# Nanobody design against a CopY family transcriptional regulator

Target, a bacterial CopY family transcriptional regulator: MKRLPDTELEVMKALWKLGADTPRAALDQALEDFGWASNTVNTYLARLAEKGFVSVRREGKSNRYTPLVSQEDYLAFDSRSVLSRLYGSSPRNFVAALARTGLKRQDLDELRSLLDQLEEDTKA

Starting nanobody, numbered sequentially along the chain: QLQLVESGGGLVQAGGSMRLSCAASRNISRYSMGWHRQAPGKQRELVAKIADDLTYYADSVKGRFTISRDNTKNTVYLQMNSLKVEDTAVYYCAADSRSSPPTYWGQGTQVTVSS

In silico complex, binder last:
Amino acid sequence: MKRLPDTELEVMKALWKLGADTPRAALDQALEDFGWASNTVNTYLARLAEKGFVSVRREGKSNRYTPLVSQEDYLAFDSRSVLSRLYGSSPRNFVAALARTGLKRQDLDELRSLLDQLEEDTKA
Amino acid sequence: QLQLVESGGGLVQAGGSMRLSCAASRNISRYSMGWHRQAPGKQRELVAKIADDLTYYADSVKGRFTISRDNTKNTVYLQMNSLKVEDTAVYYCAADSRSSPPTYWGQGTQVTVSS
Repeated sequence: MKRLPDTELEVMKALWKLGADTPRAALDQALEDFGWASNTVNTYLARLAEKGFVSVRREGKSNRYTPLVSQEDYLAFDSRSVLSRLYGSSPRNFVAALARTGLKRQDLDELRSLLDQLEEDTKA
Repeated sequence: QLQLVESGGGLVQAGGSMRLSCAASRNISRYSMGWHRQAPGKQRELVAKIADDLTYYADSVKGRFTISRDNTKNTVYLQMNSLKVEDTAVYYCAADSRSSPPTYWGQGTQVTVSS
């Protein structure tokens, strides 16, 4: 899996919101604030298809698009990549950096609960 | 897993209004919710979709139909105004997770628009 450029990631974020078999018109509407020409969107979709992120199905005169990579899988990949590139593959270093952004007590409680759940799952 | 039940369909005169409801068996805040319809002898078509703050409408219903959701009631609505005979169809509620498939479907509710 490859890390996506920001433009291609925005197309994927729209598709993850819209779901499987997305008509091109629905995707165009979701992307309309970017002001991209149709040929530009075509280019991004072609690159995403080449990278294995999107399948294309023709229906009549229009295309339908399905994400082949889930948002969860991409986020897991991206997180490992960021950890490796910037944090020495250290979750501790990442959490330390995140803490400097000002974590609220609710955020800390949620993180503690998540860690407790993960610890229970790994004991199995 | 996720069960969807449509209601609110029935017979209505052309030019009239009708509201469809779709009750979900669990929280729908993370799903992309939509309404599809299938007229006799035609393929099922997407009518409207709502995902977070994003809405989509098919050209045939734009300006006449409004999709909305109430996450506290786990319910999605389709308000249909200025109904036409060509809006006659079985209307299905659908939910897509942001994970790869499947789409969950309701059983459908009949809408009949008479002239």

All structures and binding outcomes here are computed, and none is measured.

1. Y56->L in the binder likely gives poorer predicted binding than the template, meaning the best design so far, here the starting nanobody. In CDR2, Y56 rests against target helix residues A25 and A26. With leucine the binder has no reliable placement, suggesting that the broad ring suits this surface better than a branched side chain.

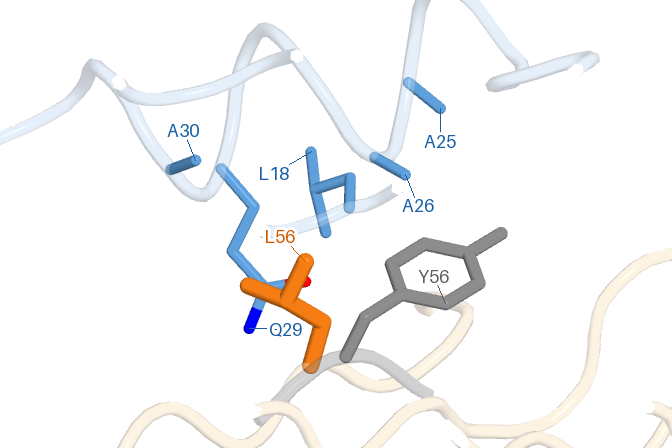
Y56->L near target L18, A25, A26, Q29 and A30, with the old side chain gray, the new one orange and target residues blue. In every panel, a dashed line is a polar contact in that particular model; the description keeps to bonds found in a majority of the models.

2. For binding, S32->E/D96->Q/R98->W is predicted to be harmful. The original residues only graze the target: S32 in CDR1 at K17 and L18, and CDR3's D96 at G19 and A20 and R98 at W16 and K17. The variant's placement is uncertain, and no single edit can be blamed.

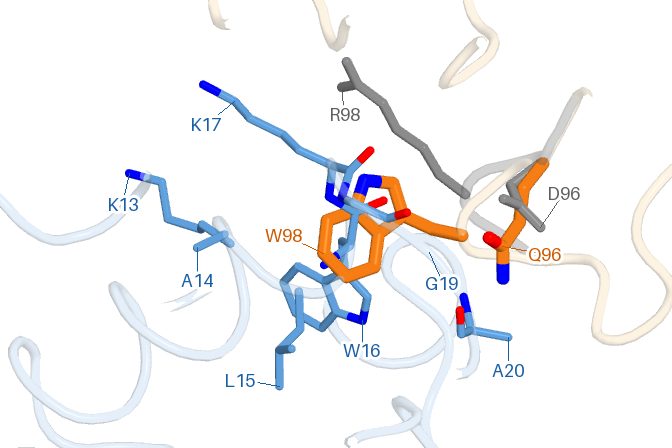
R98->W and D96->Q overlaid on the template's pose, beside target residues K13 to A20.

3. The S32->A/D96->Y/R98->Q variant is expected to bind better, and becomes the template. Glancing contacts turn into packing: A32 against target L18, Y96 against target G19 and A20, and Q98 against target W16. Binder K49 also gains a hydrogen bond to target T22, and binder A51 reaches target L18. Uncharged side chains may suit this largely nonpolar patch, though the edits share the credit.

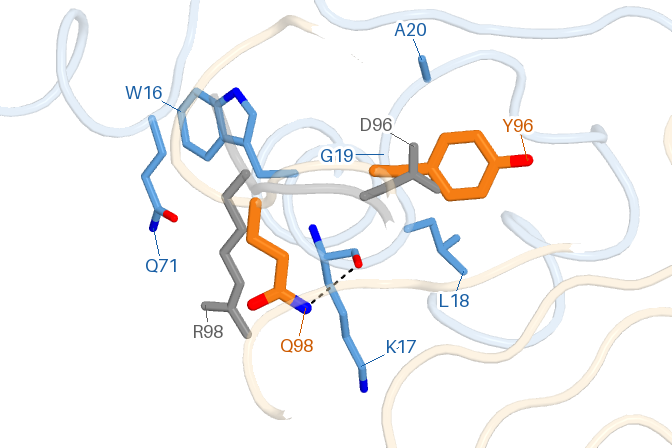
R98->Q and D96->Y with target W16 to A20 and Q71.

4. With A32->Y/K49->V/Y96->F, the binder is predicted to underperform the template by far, and finds no dependable pose. Valine cannot reproduce K49's hydrogen bonds from CDR2 to target T22 and the backbone of L18 and A20. Tyrosine may crowd target L18, and position 96 loses its hydroxyl, but these effects are not separated.

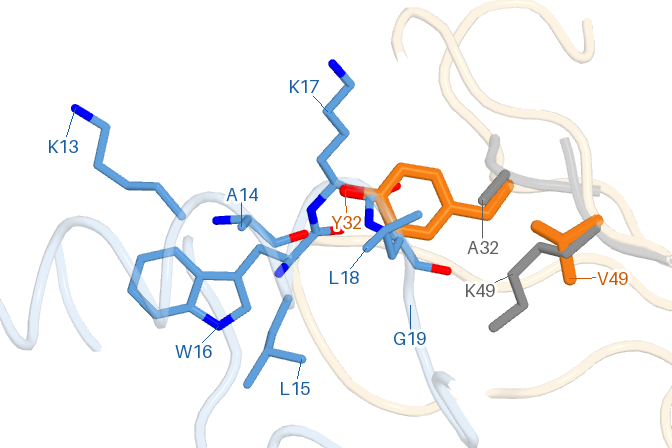
K49->V and A32->Y overlaid on the template's pose, beside target K13 to G19.

5. Y56->M/S99->D/S100->G makes a far poorer binder in the prediction, with uncertain placement. It removes the ring lying against target P23, A25 and A26. In CDR3, S99 only brushes target S70 and S100 has no lasting contact, although added charge and flexibility could still disturb that loop.

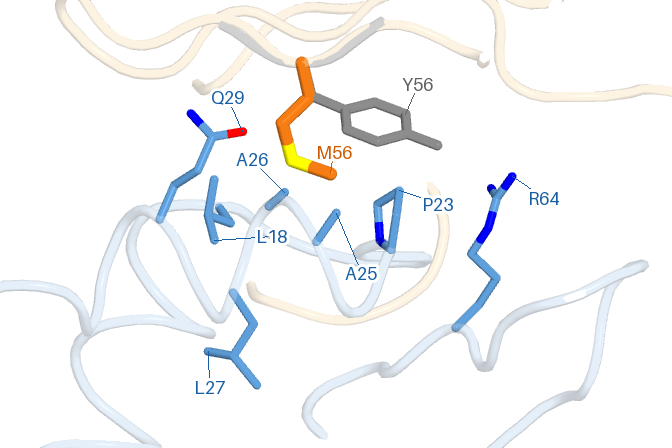
Y56->M overlaid on the template's pose, near target P23, A25, A26 and Q29.

6. Y96->V is harmful to modelled binding. Valine still meets target G19 and A20, but binder K49 loses its hydrogen bonds to target T22 and the A20 backbone. The larger tyrosine may help hold this target loop where the lysine can reach it.

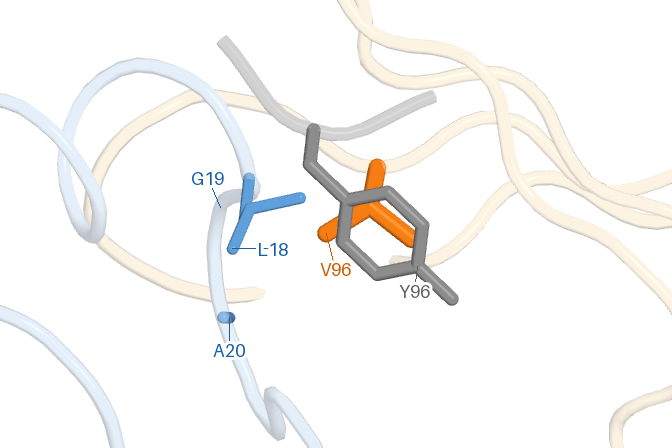
Y96->V with target L18, G19 and A20.

7. The P101->L variant is predicted to bind better, and the edit is carried forward. Neither residue at this CDR3 position touches the target consistently, so direct contacts do not explain the gain. Replacing proline frees the backbone, which might let neighboring residues settle more favorably.

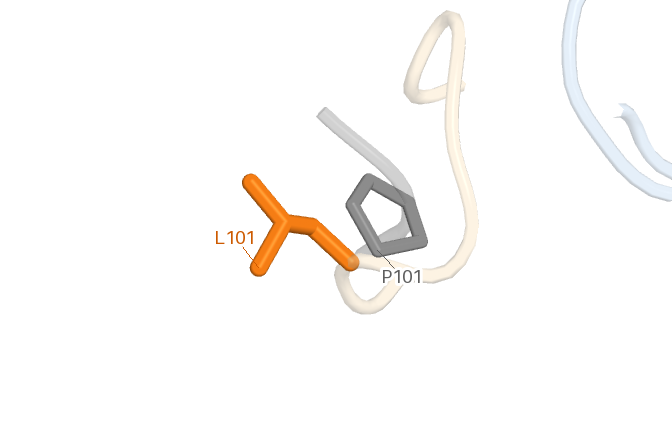
P101->L with the old binder overlaid on the new pose and no target residue close enough to draw.

8. With Y96->M/Q98->H, computed binding falls far below the template's. M96 keeps target A20 but loses G19, while H98 stays against target W16 and trades a hydrogen bond to the Q71 backbone for one to E72. Binder R30 loses its salt bridge to target E72, binder S100 loses its backbone bond to target P67, and binder L54 exchanges target Q29 for K17. The cost seems spread across the interface.

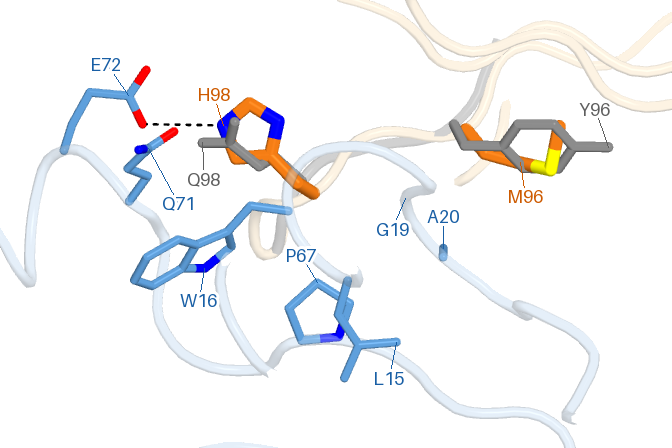
Q98->H and Y96->M with target W16, G19, A20, Q71 and E72.

9. Y96->R/S99->D/S100->T likely gives much poorer predicted binding, and no trustworthy pose emerges. In the template, Y96 covers target G19 and A20, S99 meets target S70, and S100 lies against target L68 while bonding to the P67 backbone. Two new charges and a branched side chain may fit this close approach badly.

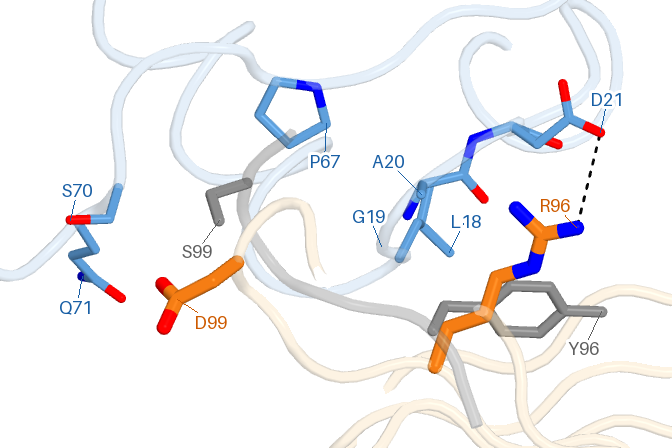
S99->D and Y96->R with target G19, A20, P67 and S70.

10. For predicted binding, S99->Y is very harmful. Tyrosine extends the serine's contact with target S70 to P67 and L68. However, the binder loses R30's salt bridge to target E72, K49's hydrogen bond to target T22 and L54's contact with target Q29. The ring apparently makes room for itself at the expense of other interactions.

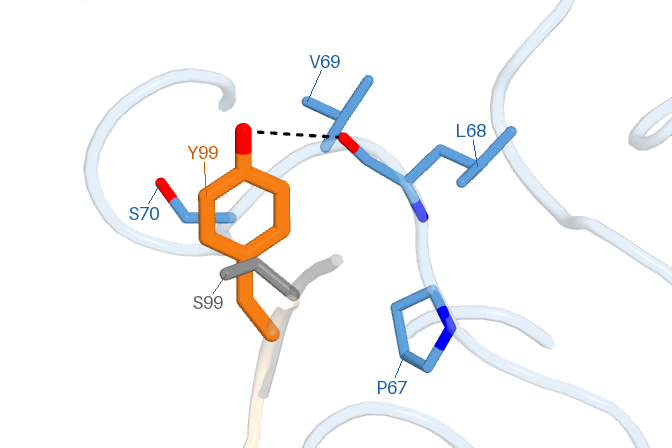
S99->Y with target P67, L68, V69 and S70.

11. The L54->Y/S97->R/Q98->D variant is expected to bind far worse, and cannot be placed with confidence. Three contacts are at stake: CDR2's L54 on target Q29 and A30, S97's backbone bond to target A20, and Q98's hold on target W16 and the Q71 backbone. Added bulk or charge could upset any of them.

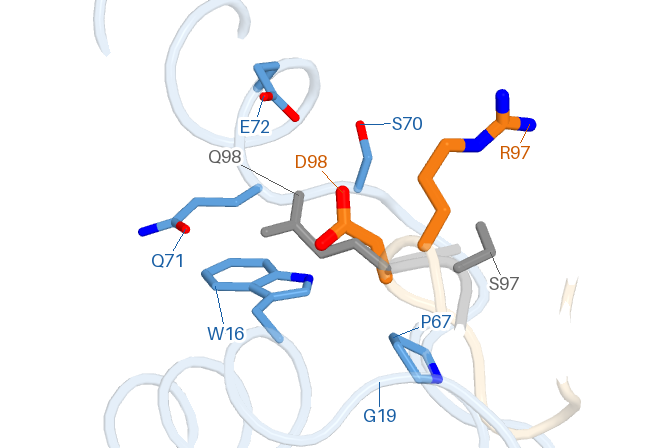
Q98->D and S97->R overlaid on the template's pose, near target W16, G19, P67 and Q71.

12. With T55->K/T103->S, the binder is predicted to outperform the template, and both edits are kept. Position 55 in CDR2 retains its backbone hydrogen bond to target Q29, and position 103 in CDR3 still only skims target A20. Binder Q98 switches from packing against target W16 to bonding with its backbone. That may help, but the edited residues' own contacts do not explain the gain.

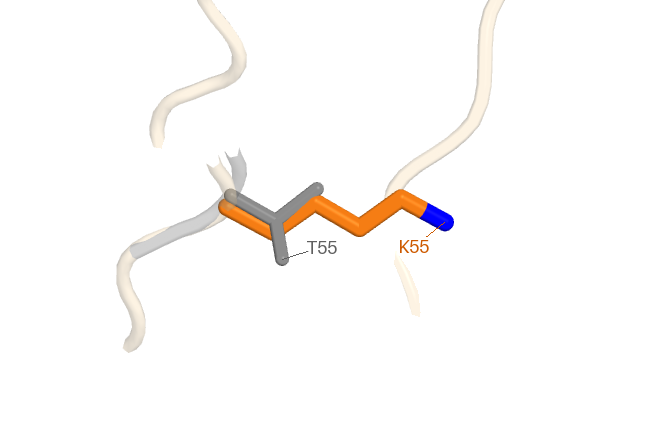
T55->K, with no target residue close enough to draw.

13. K49->T/S100->V yields a much poorer predicted binder with no settled pose. Threonine is probably too short to replace the lysine's hydrogen bonds to target L18, A20 and T22, as valine may be in variant 4. Branching at position 100 could also strain its backbone bond to target P67.

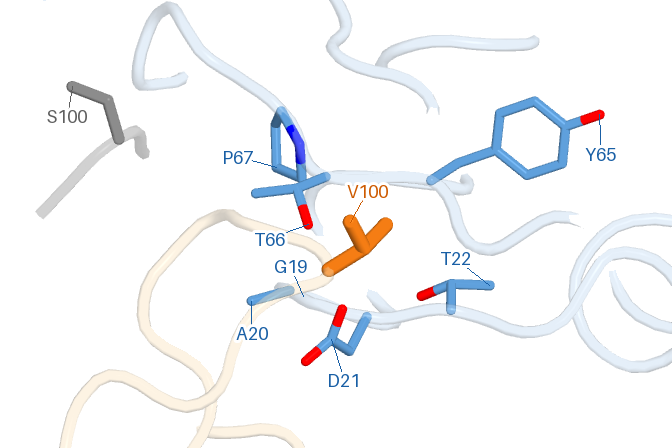
S100->V overlaid on the template's pose, near target G19 to T22 and Y65 to P67.

14. On the current template, Y56->L is very harmful to computed binding. Tyrosine lies against target P23 and A26, whereas leucine meets A26 and Q29, and the binder adopts a different pose. Together with variant 1, this suggests that the ring helps set the binder's orientation.

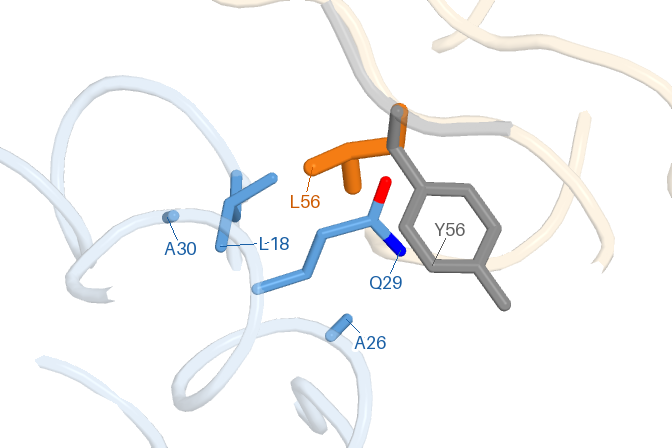
Y56->L with the old binder overlaid on the new pose, near target L18, A26, Q29 and A30.

15. The A51->D/S99->R variant is predicted to bind far worse, and its placement is unreliable. A51 in CDR2 nestles against target K17 and L18, and S99 against target S70. Although aspartate could in principle pair with that lysine, larger charged groups may be hard to accommodate at either site.

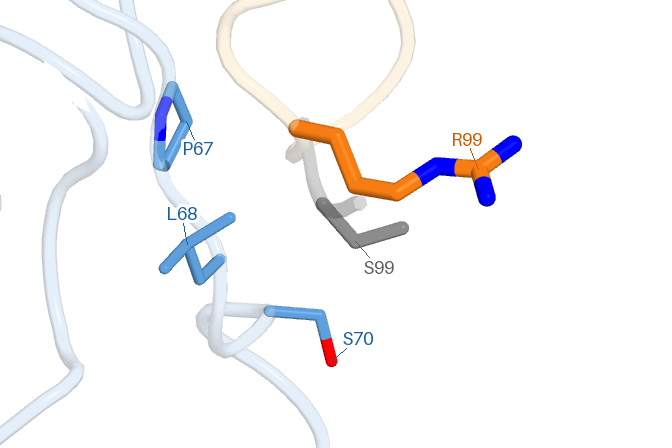
S99->R overlaid on the template's pose, beside target P67, L68 and S70.

16. With S97->D, the modelled binder greatly underperforms the template. The backbone bond to target A20 disappears, and aspartate finds no stable partner. Binder K49 loses target T22, framework residue L46 loses target R64, and binder Q98 reverts from bonding to packing at target W16. A side chain can thus matter at a backbone contact, perhaps by shaping the loop.

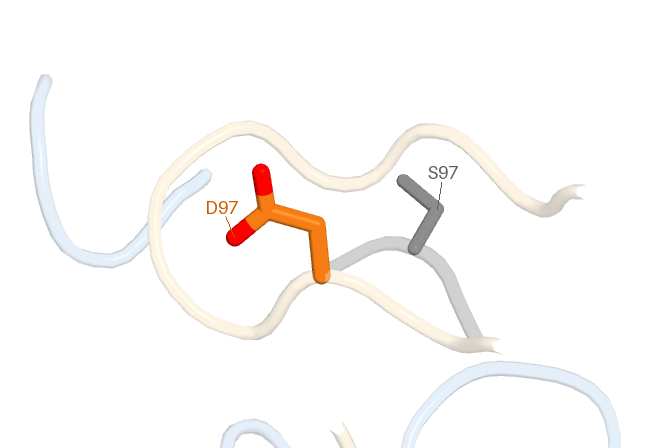
S97->D with the old binder overlaid on the new pose and no target residue close enough to draw.

17. Y96->F/S97->D/S99->G is expected to make a far poorer binder. F96 adds target P67 to G19 and A20, and G99 swaps contact with target S70 for a backbone bond to E72. Yet every loss seen in variant 16 recurs, suggesting that the new contacts cannot offset the aspartate.

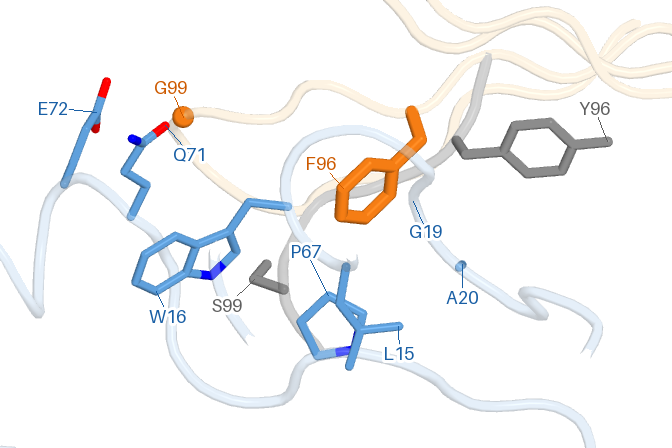
Y96->F and S99->G with target G19, A20, P67, Q71 and E72.

18. On the current template, S99->Y is harmful to predicted binding. The residue leaves target S70 to pack and form backbone bonds with Q71 and E72. Binder Q98 shifts from target W16 to K17, and binder L101 reaches target P67. Meanwhile K49's bond to target T22 and S97's to target A20 are lost, which seems to outweigh the additions.

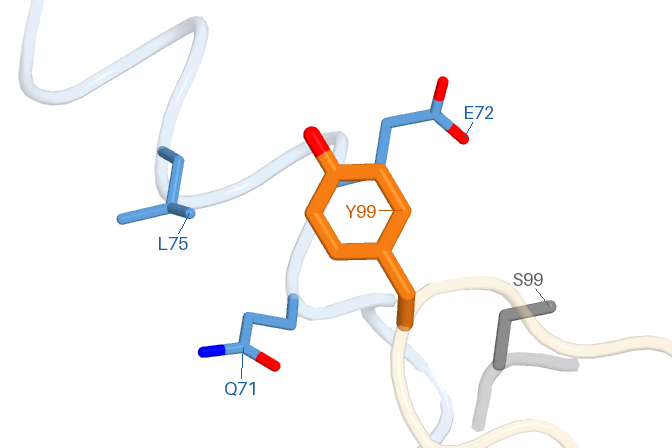
S99->Y with the old binder overlaid on the new pose, near target Q71, E72 and L75.

The best design overall is variant 12, carrying S32->A/T55->K/D96->Y/R98->Q/P101->L/T103->S. It is predicted to bind far better than the starting nanobody, and its interface is modelled with confidence.

Final sequence: QLQLVESGGGLVQAGGSMRLSCAASRNISRYAMGWHRQAPGKQRELVAKIADDLKYYADSVKGRFTISRDNTKNTVYLQMNSLKVEDTAVYYCAAYSQSSLPSYWGQGTQVTVSS

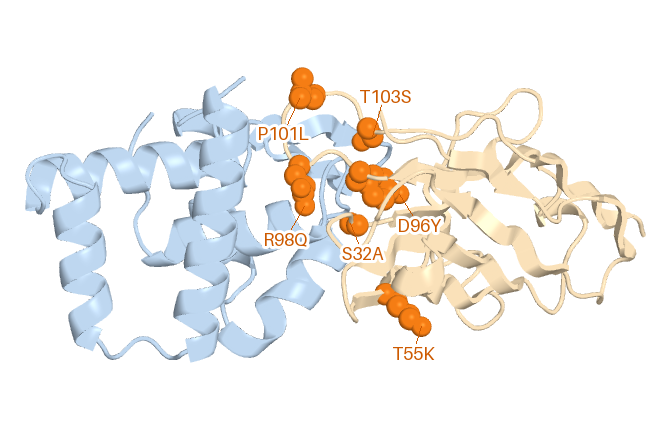
The final complex, with the target pale blue, the binder pale orange and side chains that differ from the start as orange spheres.

The predictions favor a binder that grips the target from W16 to P23. A long hydrogen-bond donor, binder K49, reaches target L18, A20 and T22. Small binder residues A32 and A51 fit against target L18, aromatic Y96 covers target G19 and A20, and neutral, polar Q98 bonds to the target W16 backbone. Among these, only position 96 is tested alone.

Along the neighboring target helix, the favored binder keeps aromatic Y56 against P23 and A26, nonpolar L54 against Q29 and A30, and a backbone bond from position 55 to Q29. In CDR3, small serines at 97, 99 and 100 lie against target A20, S70 and P67 respectively, and leucine is preferred to proline at 101.

The predictions disfavor leucine at binder position 56, valine at 96, aspartate at 97 and tyrosine at 99, as well as both combinations that replace K49. New contacts around target P67 to E72 do not pay off in any variant that gives up the bond from binder K49 to target T22.